# A nanobody against ribosomal protein bS6

The target was small ribosomal subunit protein bS6 from Chloroflexota: MKQYELVIVISPEVDQENSDKIINNLSTLVNSNEGTIEDWDRWGMRKLAYPINKFREGNYASSLINIDPAKVTTIEGNIRSNEDILRHLLTTKD

The starting binder was a nanobody of 114 residues: QVQLVESGGGLVQAGGSLRLSCAASGSDSIIYLMGWYRQAPGKQRELVAAIDLFLDADYADSVKGRFTLSRDNAKNTVYLQMNSLKPEDTAVYYCNVKPDGEYWGQGTQVTVSS

The two are predicted to dock like this:
Amino acid sequence: MKQYELVIVISPEVDQENSDKIINNLSTLVNSNEGTIEDWDRWGMRKLAYPINKFREGNYASSLINIDPAKVTTIEGNIRSNEDILRHLLTTKD
Amino acid sequence: QVQLVESGGGLVQAGGSLRLSCAASGSDSIIYLMGWYRQAPGKQRELVAAIDLFLDADYADSVKGRFTLSRDNAKNTVYLQMNSLKPEDTAVYYCNVKPDGEYWGQGTQVTVSS
């Protein structure tokens, strides 16, 4: 088990209800892979330095995750398959 | 309350190089965007370069190819490497960071003599 910080940027075209679903689905994925995830910090709309798919901003959210490093590729694979998540960053807290 | 410590400015001859740095401390939230603006006498403050949490950077056309912006997320520090400096680069350079809110440095003078 190792602690990670996850930051995601959700497309600005996604409404609040579907943003909540994205976040909840990620929490469920972490839990189903025997990890734990803390409450999400939802930053709201923030800028990107460089446009992604013409978007110059997106909805940022972050959380702390405790999970087996062997399961990280499963978490990131799910994130990459979601077209509504423009960017992510997963870093160790050590 | 976020505090910014800027360094690296000064006087340099045209064609020379300077490296600016800006270290942010005291932020309770992640700084998602950092960068540099500049203001020459009698002109409006303009963006020089910005870099986000994902290390993607954007530059003003006037500095592309000469300036490189980099960022150390662990230290909350941004660096501007300025090469091939020209007299028109003379300005006060301001660090700008965006955690929750926006903060500005006090500015550092860069003077490029011919």
């Amino acid at each position: 088990m190792k602690q990670y910080e996850l930051v995601i940027v959700i497309s600005p075209e996604v409404d609040q209800e579907n943003s909540d679903k994205i976040i909840n689905n990620l929490s469920t994925l972490v839990n189903s892979n025997e990890g734990t995830i803390e409450d999400w910090d939802r930053w709201g709309m923030r800028k990107l330095a460089y446009p992604i798919n013409k978007f110059r901003e997106g909805n940022y959210a972050s959380s702390l995750i405790n999970i087996d490093p062997a399961k990280v590729t499963t978490i990131e694979g799910n994130i990459r398959s979601n077209e509504d998540i423009l960017r992510h960053l997963l870093t160790t807290k050590d | 309350q976020v505090q910014l410590v800027e360094s690296g400015g000064g006087l340099v001859q045209a064609g020379g190089s300077l490296r600016l740095s800006c270290a942010a401390s005291g932020s309770d939230s992640i700084i998602y965007l950092m960068g540099w603006y500049r203001q020459a006498p009698g002109k409006q403050r303009e963006l020089v370069a910005a870099i986000d949490l994902f290390l993607d950077a954007d530059y003003a056309d006037s500095v592309k190819g000469r300036f490189t912006l980099s960022r150390d997320n662990a230290k909350n520090t941004v660096y501007l490497q300025m090469n091939s400096l020209k007299p028109e680069d003379t300005a006060v350079y301001y660090c700008n960071v965006k955690p929750d809110g926006e903060y500005w440095g006090q500015g550092t003078q860069v003077t490029v003599s011919s």

Residues are numbered sequentially along each chain, without an antibody numbering scheme. All structures and changes in binding here came from computation, and none was measured.

The site lay on the target's β-strands and an adjoining loop. From the binder's CDR2, L53 and F54 covered a patch including target V7, V9 and L89, while D56 paired with target R87. From CDR1, I30 rested on target W43 and Y32 lay against target R46, K47 and Y60. Binder L33 and D52 met target A49, and D100 in CDR3 paired with target R46.

Each round edited the template, meaning the best design so far, and was compared with it.

## The hydrophobic patch and the basic rim

Round 1 made the edit L53V, at a leucine that packed against target V7 and L89. The predicted call was binding greatly weakened relative to the template. No reliable pose emerged. Valine is a carbon shorter and branches nearer the backbone, so in this setting it may have fallen short of the patch.

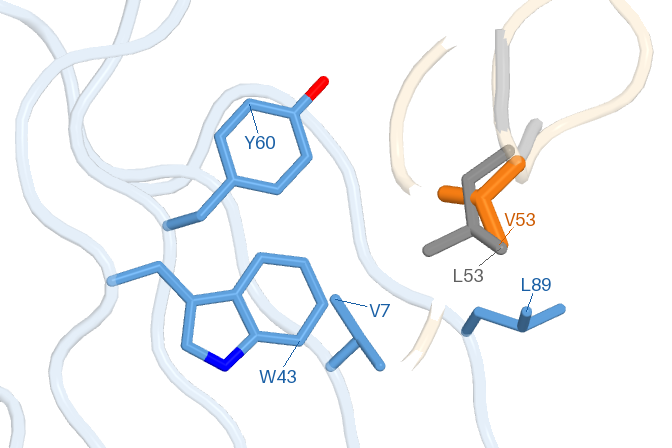
L53V is shown near target V7, W43, Y60 and L89, with the old side chain gray, the new one orange and target residues blue. These views use one predicted model apiece and draw its polar contacts as dashes; the text counts only contacts that most of the models share.

Round 2 tried Y32Q, replacing the ring that lay against target R46, K47 and Y60. Put simply, the edit was predicted to make the binder stick less tightly. The complex could not be modelled with confidence. Glutamine can hydrogen-bond, but probably could not replace a broad aromatic face against long basic side chains and another ring.

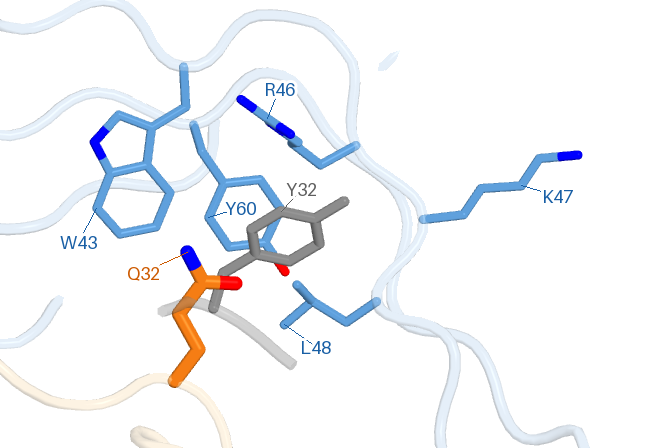
Y32Q is shown with target W43, R46, K47 and Y60.

Round 3 combined Y32V, P99L and D100E. Y32 had the contacts just described, P99 grazed target R46, and D100 formed a salt bridge with that arginine. The variant behaved in the prediction as a severely compromised binder, with no dependable pose. Losing the ring may have contributed, but the effects of the edits could not be separated.

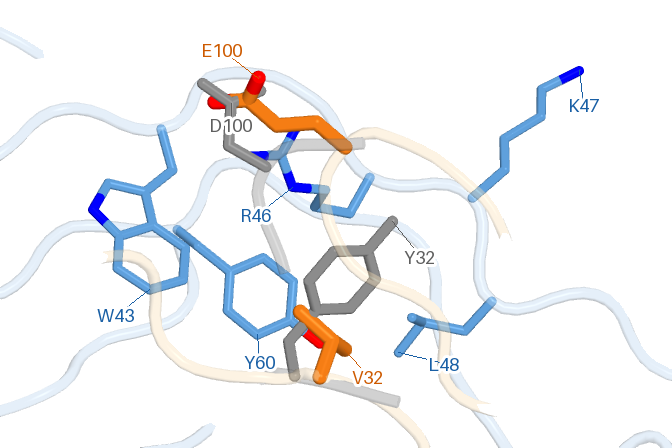
Y32V and D100E are shown with target W43, R46, K47 and Y60.

Round 4 introduced F54T, where phenylalanine nestled among target V9, Y60, R87, H88 and L89. The takeaway was that predicted binding deteriorated, and the binder's placement became uncertain. A small, partly polar threonine would presumably leave much of this hollow empty.

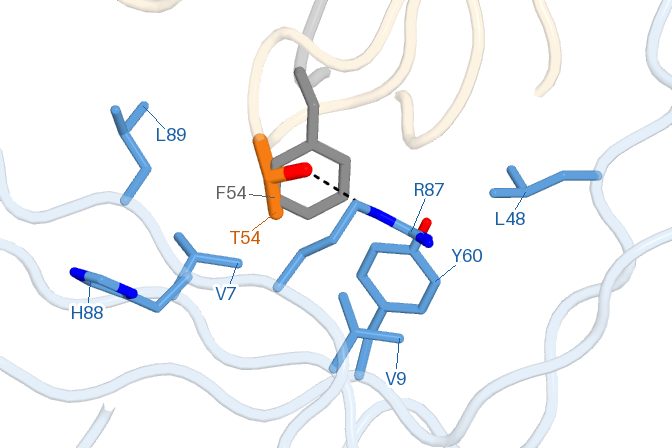
F54T is shown among target V9, Y60, R87, H88 and L89.

Round 5 exchanged the same buried ring for leucine, with F54L. Predicted affinity was diminished versus the template, again without a convincing pose. Since leucine is also hydrophobic, the result suggested that the ring's size and flat shape mattered too.

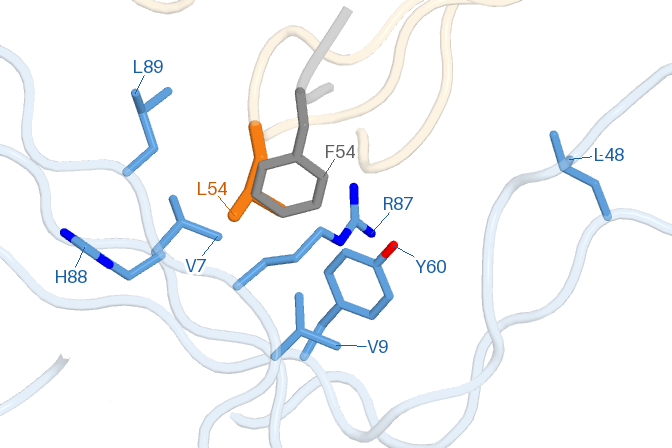
F54L is shown among target V9, Y60, R87, H88 and L89.

Round 6 returned to the tyrosine beside target R46, K47 and Y60, with Y32N. The computed call was much weaker binding, and no trustworthy arrangement was found. Asparagine is shorter than glutamine and probably covered even less of that surface. The starting design remained the template.

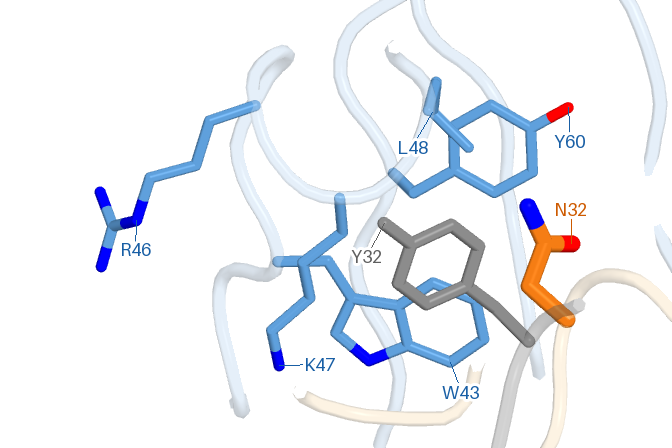
Y32N is shown with target W43, R46, K47 and Y60.

## CDR1 and the strand carrying target D41

Round 7 made S29H, at a serine with no steady contact to the target. In plain terms, the binder was predicted to hold on more tightly. H29 hydrogen-bonded to target D41 and packed against both D41 and W43. Binder I30 left W43 for target E5 and T91, adding a backbone hydrogen bond to E5, while binder Y32 and L33 lost their packing on target K47 and A49, respectively. Histidine offers a flat ring and a hydrogen-bond donor, which likely suited an aspartate beside a tryptophan. S29H entered the template.

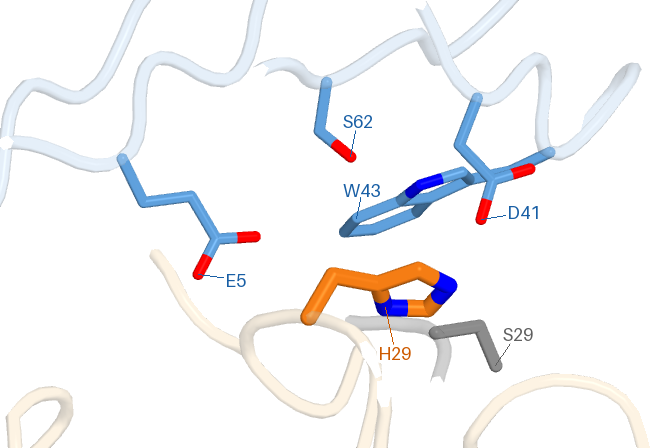
S29H is shown with target E5, D41, W43 and S62, with the old binder laid onto the new pose.

Round 8 tried H29G, removing the side chain that touched target D41 and W43. This variant was modelled as a poorer binder. The pose shifted, and G29 only brushed target E5 and K93. Binder L33 regained target A49, but I30 lost target T91, and D56 lost the packing it had in the template on target A49 and Y50. The histidine had apparently helped to position the whole binder, and it was kept.

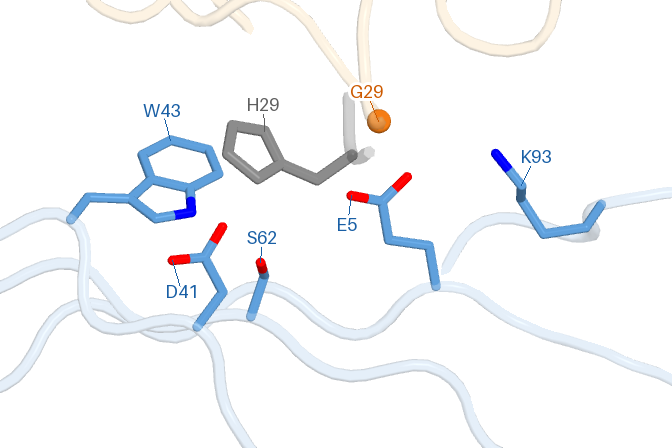
H29G is shown with target E5, D41, W43, S62 and K93.

Round 9 reversed a charge with D28K, at an aspartate that had no lasting target contact. The takeaway was that predicted binding improved. K28 formed a salt bridge with target D41. A long, positive side chain plausibly suited this acidic edge better than a short, negative one. D28K joined S29H in the template.

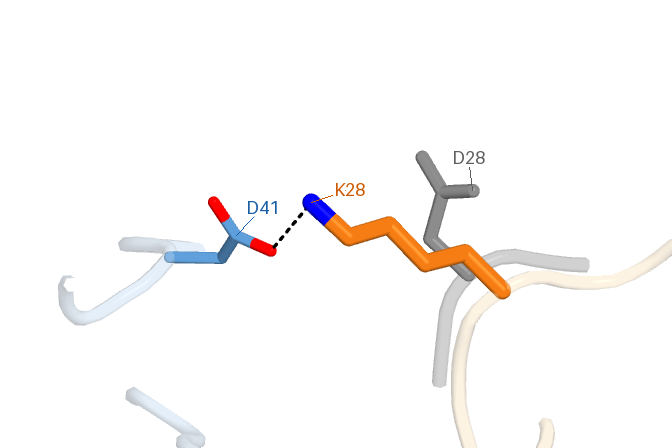
D28K is shown with target D41.

## CDR2 and its neighbouring loops

Round 10 combined Y32S, D52N and L53H. In this template, Y32 packed against target W43, R46 and Y60 and hydrogen-bonded to the backbone of target K47. D52 hardly reached target A49, while L53 lay on target V7, W43 and L89. Predicted affinity fell far below the template's, and no credible pose remained. Stripping away a ring while putting a polar group on a hydrophobic patch could explain this, though no single edit could be blamed.

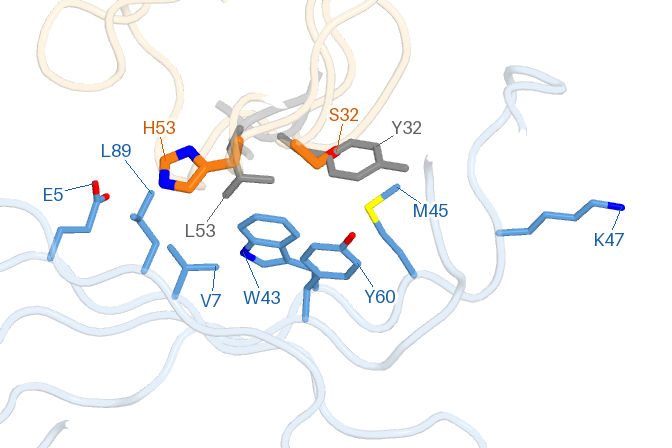
L53H and Y32S are shown with target V7, W43, K47, Y60 and L89.

Round 11 tested L53V on the updated template, where the leucine touched target V7, W43 and L89. The prediction called for greatly weakened binding. V53 only skimmed target Y60 and L89. Binder I30 also lost target T91, and P99 lost a backbone hydrogen bond to target R46. With these neighbours, the shorter side chain seemed unable to seat itself, loosening the other loops as well.

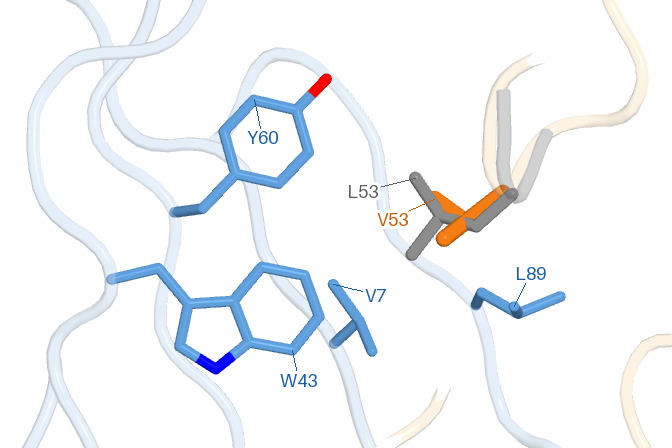
L53V is shown with target V7, W43, Y60 and L89.

Round 12 made D52P, at a residue that by now barely met target A49. Simply put, the binder was expected to stick far less tightly, and it had no reliable pose. So faint a contact did not explain the loss. Proline restricts the backbone and lacks an amide hydrogen, so it may have distorted the loop that presented L53 and F54.

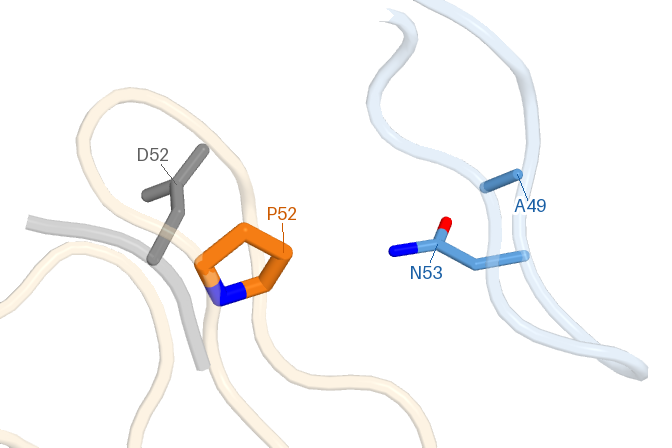
D52P is shown with target A49 and N53.

Round 13 revisited F54L, with the ring still enclosed by target V9, Y60, R87, H88 and L89. The variant behaved as a far poorer binder in the prediction, and could not be placed with confidence. The added CDR1 contacts apparently could not compensate for a less well filled hollow.

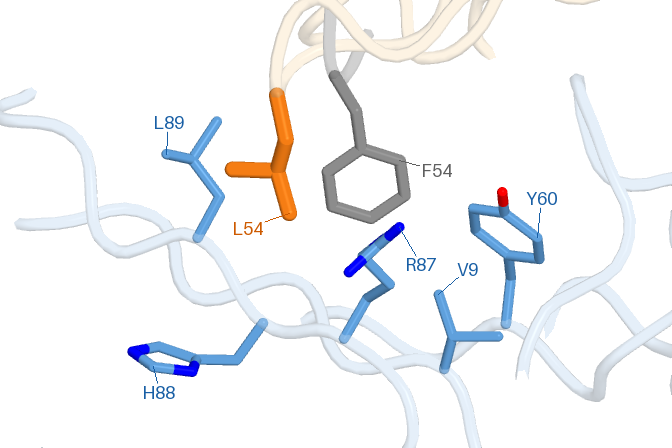
F54L is shown among target V9, Y60, R87, H88 and L89.

Round 14 combined I30Y, L53V and D100N. I30 packed on target E5 and T91, with a backbone hydrogen bond to E5. L53 covered target V7, W43 and L89, and D100 paired with target R46. The upshot was improved predicted binding, and all three edits entered the template.

Y30 kept the backbone bond to target E5, packed against E5, L89 and K93, and hydrogen-bonded to T91 and the backbone of T92. V53 packed on target V7 and W43, while N100 only grazed target R46. Binder K28 switched its salt bridge from target D41 to E38 and gained a backbone hydrogen bond to target K93. Binder H29 gave up its hydrogen bond to target D41 and its packing on W43.

Why was valine acceptable here, after faring badly alone? Perhaps Y30 covered target L89 in place of the leucine, with the smaller valine leaving it room. Neither I30Y nor D100N was tested alone, so the credit belonged to the combination.

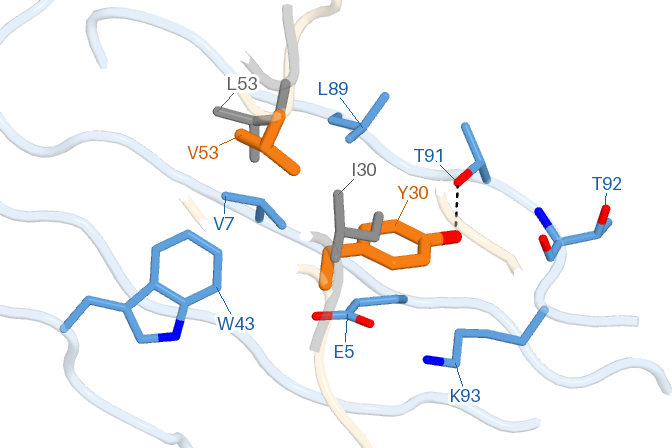
I30Y and L53V are shown with target E5, V7, W43, L89, T91, T92 and K93.

## Around target R87 and R46

Round 15 made F54D, at the ring packed among target V9, Y60, R87, H88 and L89. Predicted affinity was sharply diminished versus the template, with no dependable pose. Although target R87 offered a nearby positive charge, aspartate would probably be costly to strip of water and too small to fill the hollow.

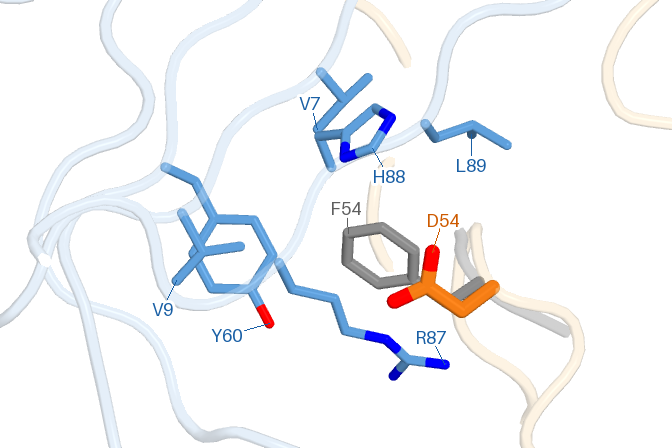
F54D is shown with target V9, Y60, R87, H88 and L89, with the variant laid onto the earlier design's pose.

Round 16 tried D56E, at an aspartate that paired with target R87 and packed on target A49 and Y50. The computed call was weaker binding. E56 kept those contacts and added a hydrogen bond to Y50, but binder Y30 lost its bond to the backbone of target T92. The longer side chain may have nudged the binder, so that a local gain came at a cost elsewhere.

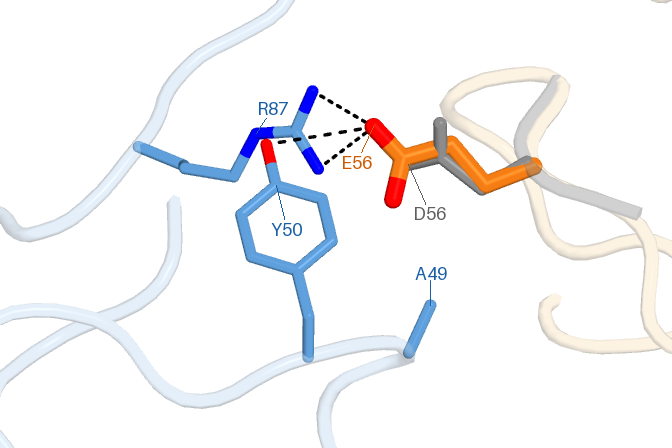
D56E is shown with target A49, Y50 and R87.

Round 17 introduced Y32R, where tyrosine lay on target W43, R46 and Y60 and bonded to the K47 backbone. In short, the binder was predicted to grip much less tightly. R32 still packed on target W43 and R46, but lost Y60 and K47 and brought its positive charge close to R46. Binder P99 also lost its backbone bond to that arginine. Repulsion probably compounded the loss of the ring.

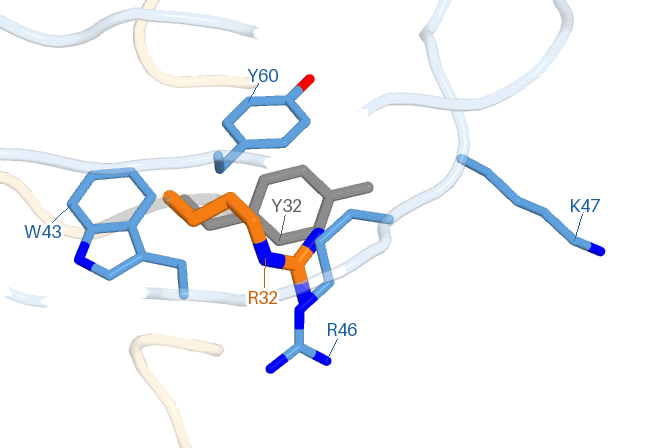
Y32R is shown with target W43, R46, K47 and Y60.

Round 18 made F54Y, adding a hydroxyl to the ring held by target V9, Y60, R87, H88 and L89. This variant was modelled as a badly compromised binder, with no convincing pose. The hollow may have offered neither room nor a hydrogen-bond partner for the extra group.

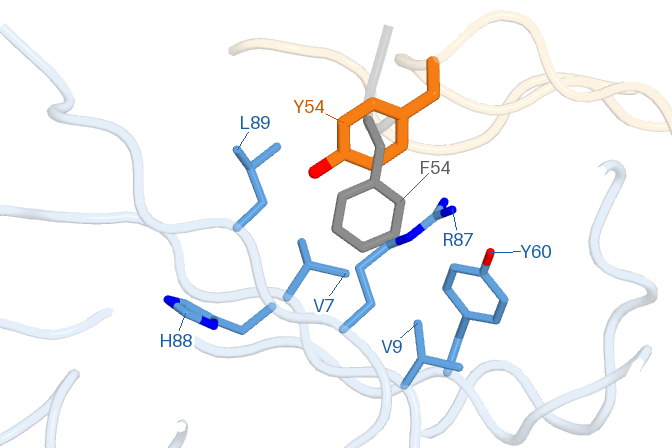
F54Y is shown among target V9, Y60, R87, H88 and L89.

## What this target wants

The best design came from round 14 and carried D28K, S29H, I30Y, L53V and D100N. Its interface was modelled with confidence, and its predicted binding was far better than that of the start.

Its sequence was: QVQLVESGGGLVQAGGSLRLSCAASGSKHYIYLMGWYRQAPGKQRELVAAIDVFLDADYADSVKGRFTLSRDNAKNTVYLQMNSLKPEDTAVYYCNVKPNGEYWGQGTQVTVSS

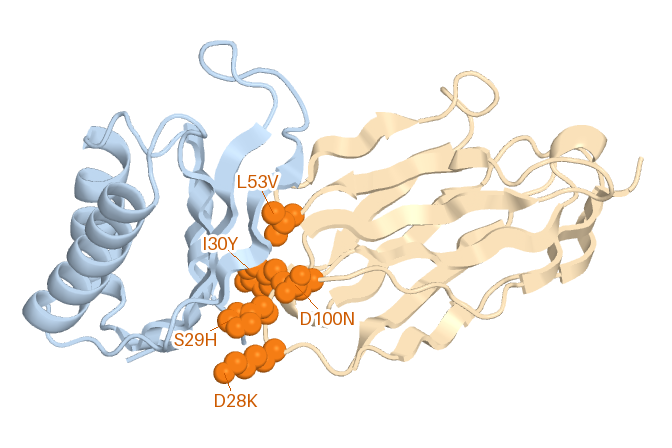
The whole final complex is shown with the target pale blue, the binder pale orange and the side chains that differ from the start as orange spheres.

The predictions favored an aromatic core of binder F54 and Y32. Phenylalanine suited the hollow by target V9 and L89, where smaller, charged and hydroxylated replacements all fared worse. Tyrosine suited target W43, R46 and Y60, supplying both a ring and a bond to the K47 backbone.

Around that core, they favored lysine at binder position 28, near target E38 and D41, and histidine at 29, which ended up against target D41 and hydrogen-bonded to target S62. Position 53 called for a hydrophobic side chain matched to its neighbours: leucine with I30, or valine in the combination with Y30 and N100. Aspartate was preferred to glutamate at 56, opposite target R87, whereas the salt bridge from binder position 100 was dispensable in that combination.

The predictions argued against removing either core ring, placing positive charge at binder position 32 beside target R46, and using glycine at 29 or proline at 52.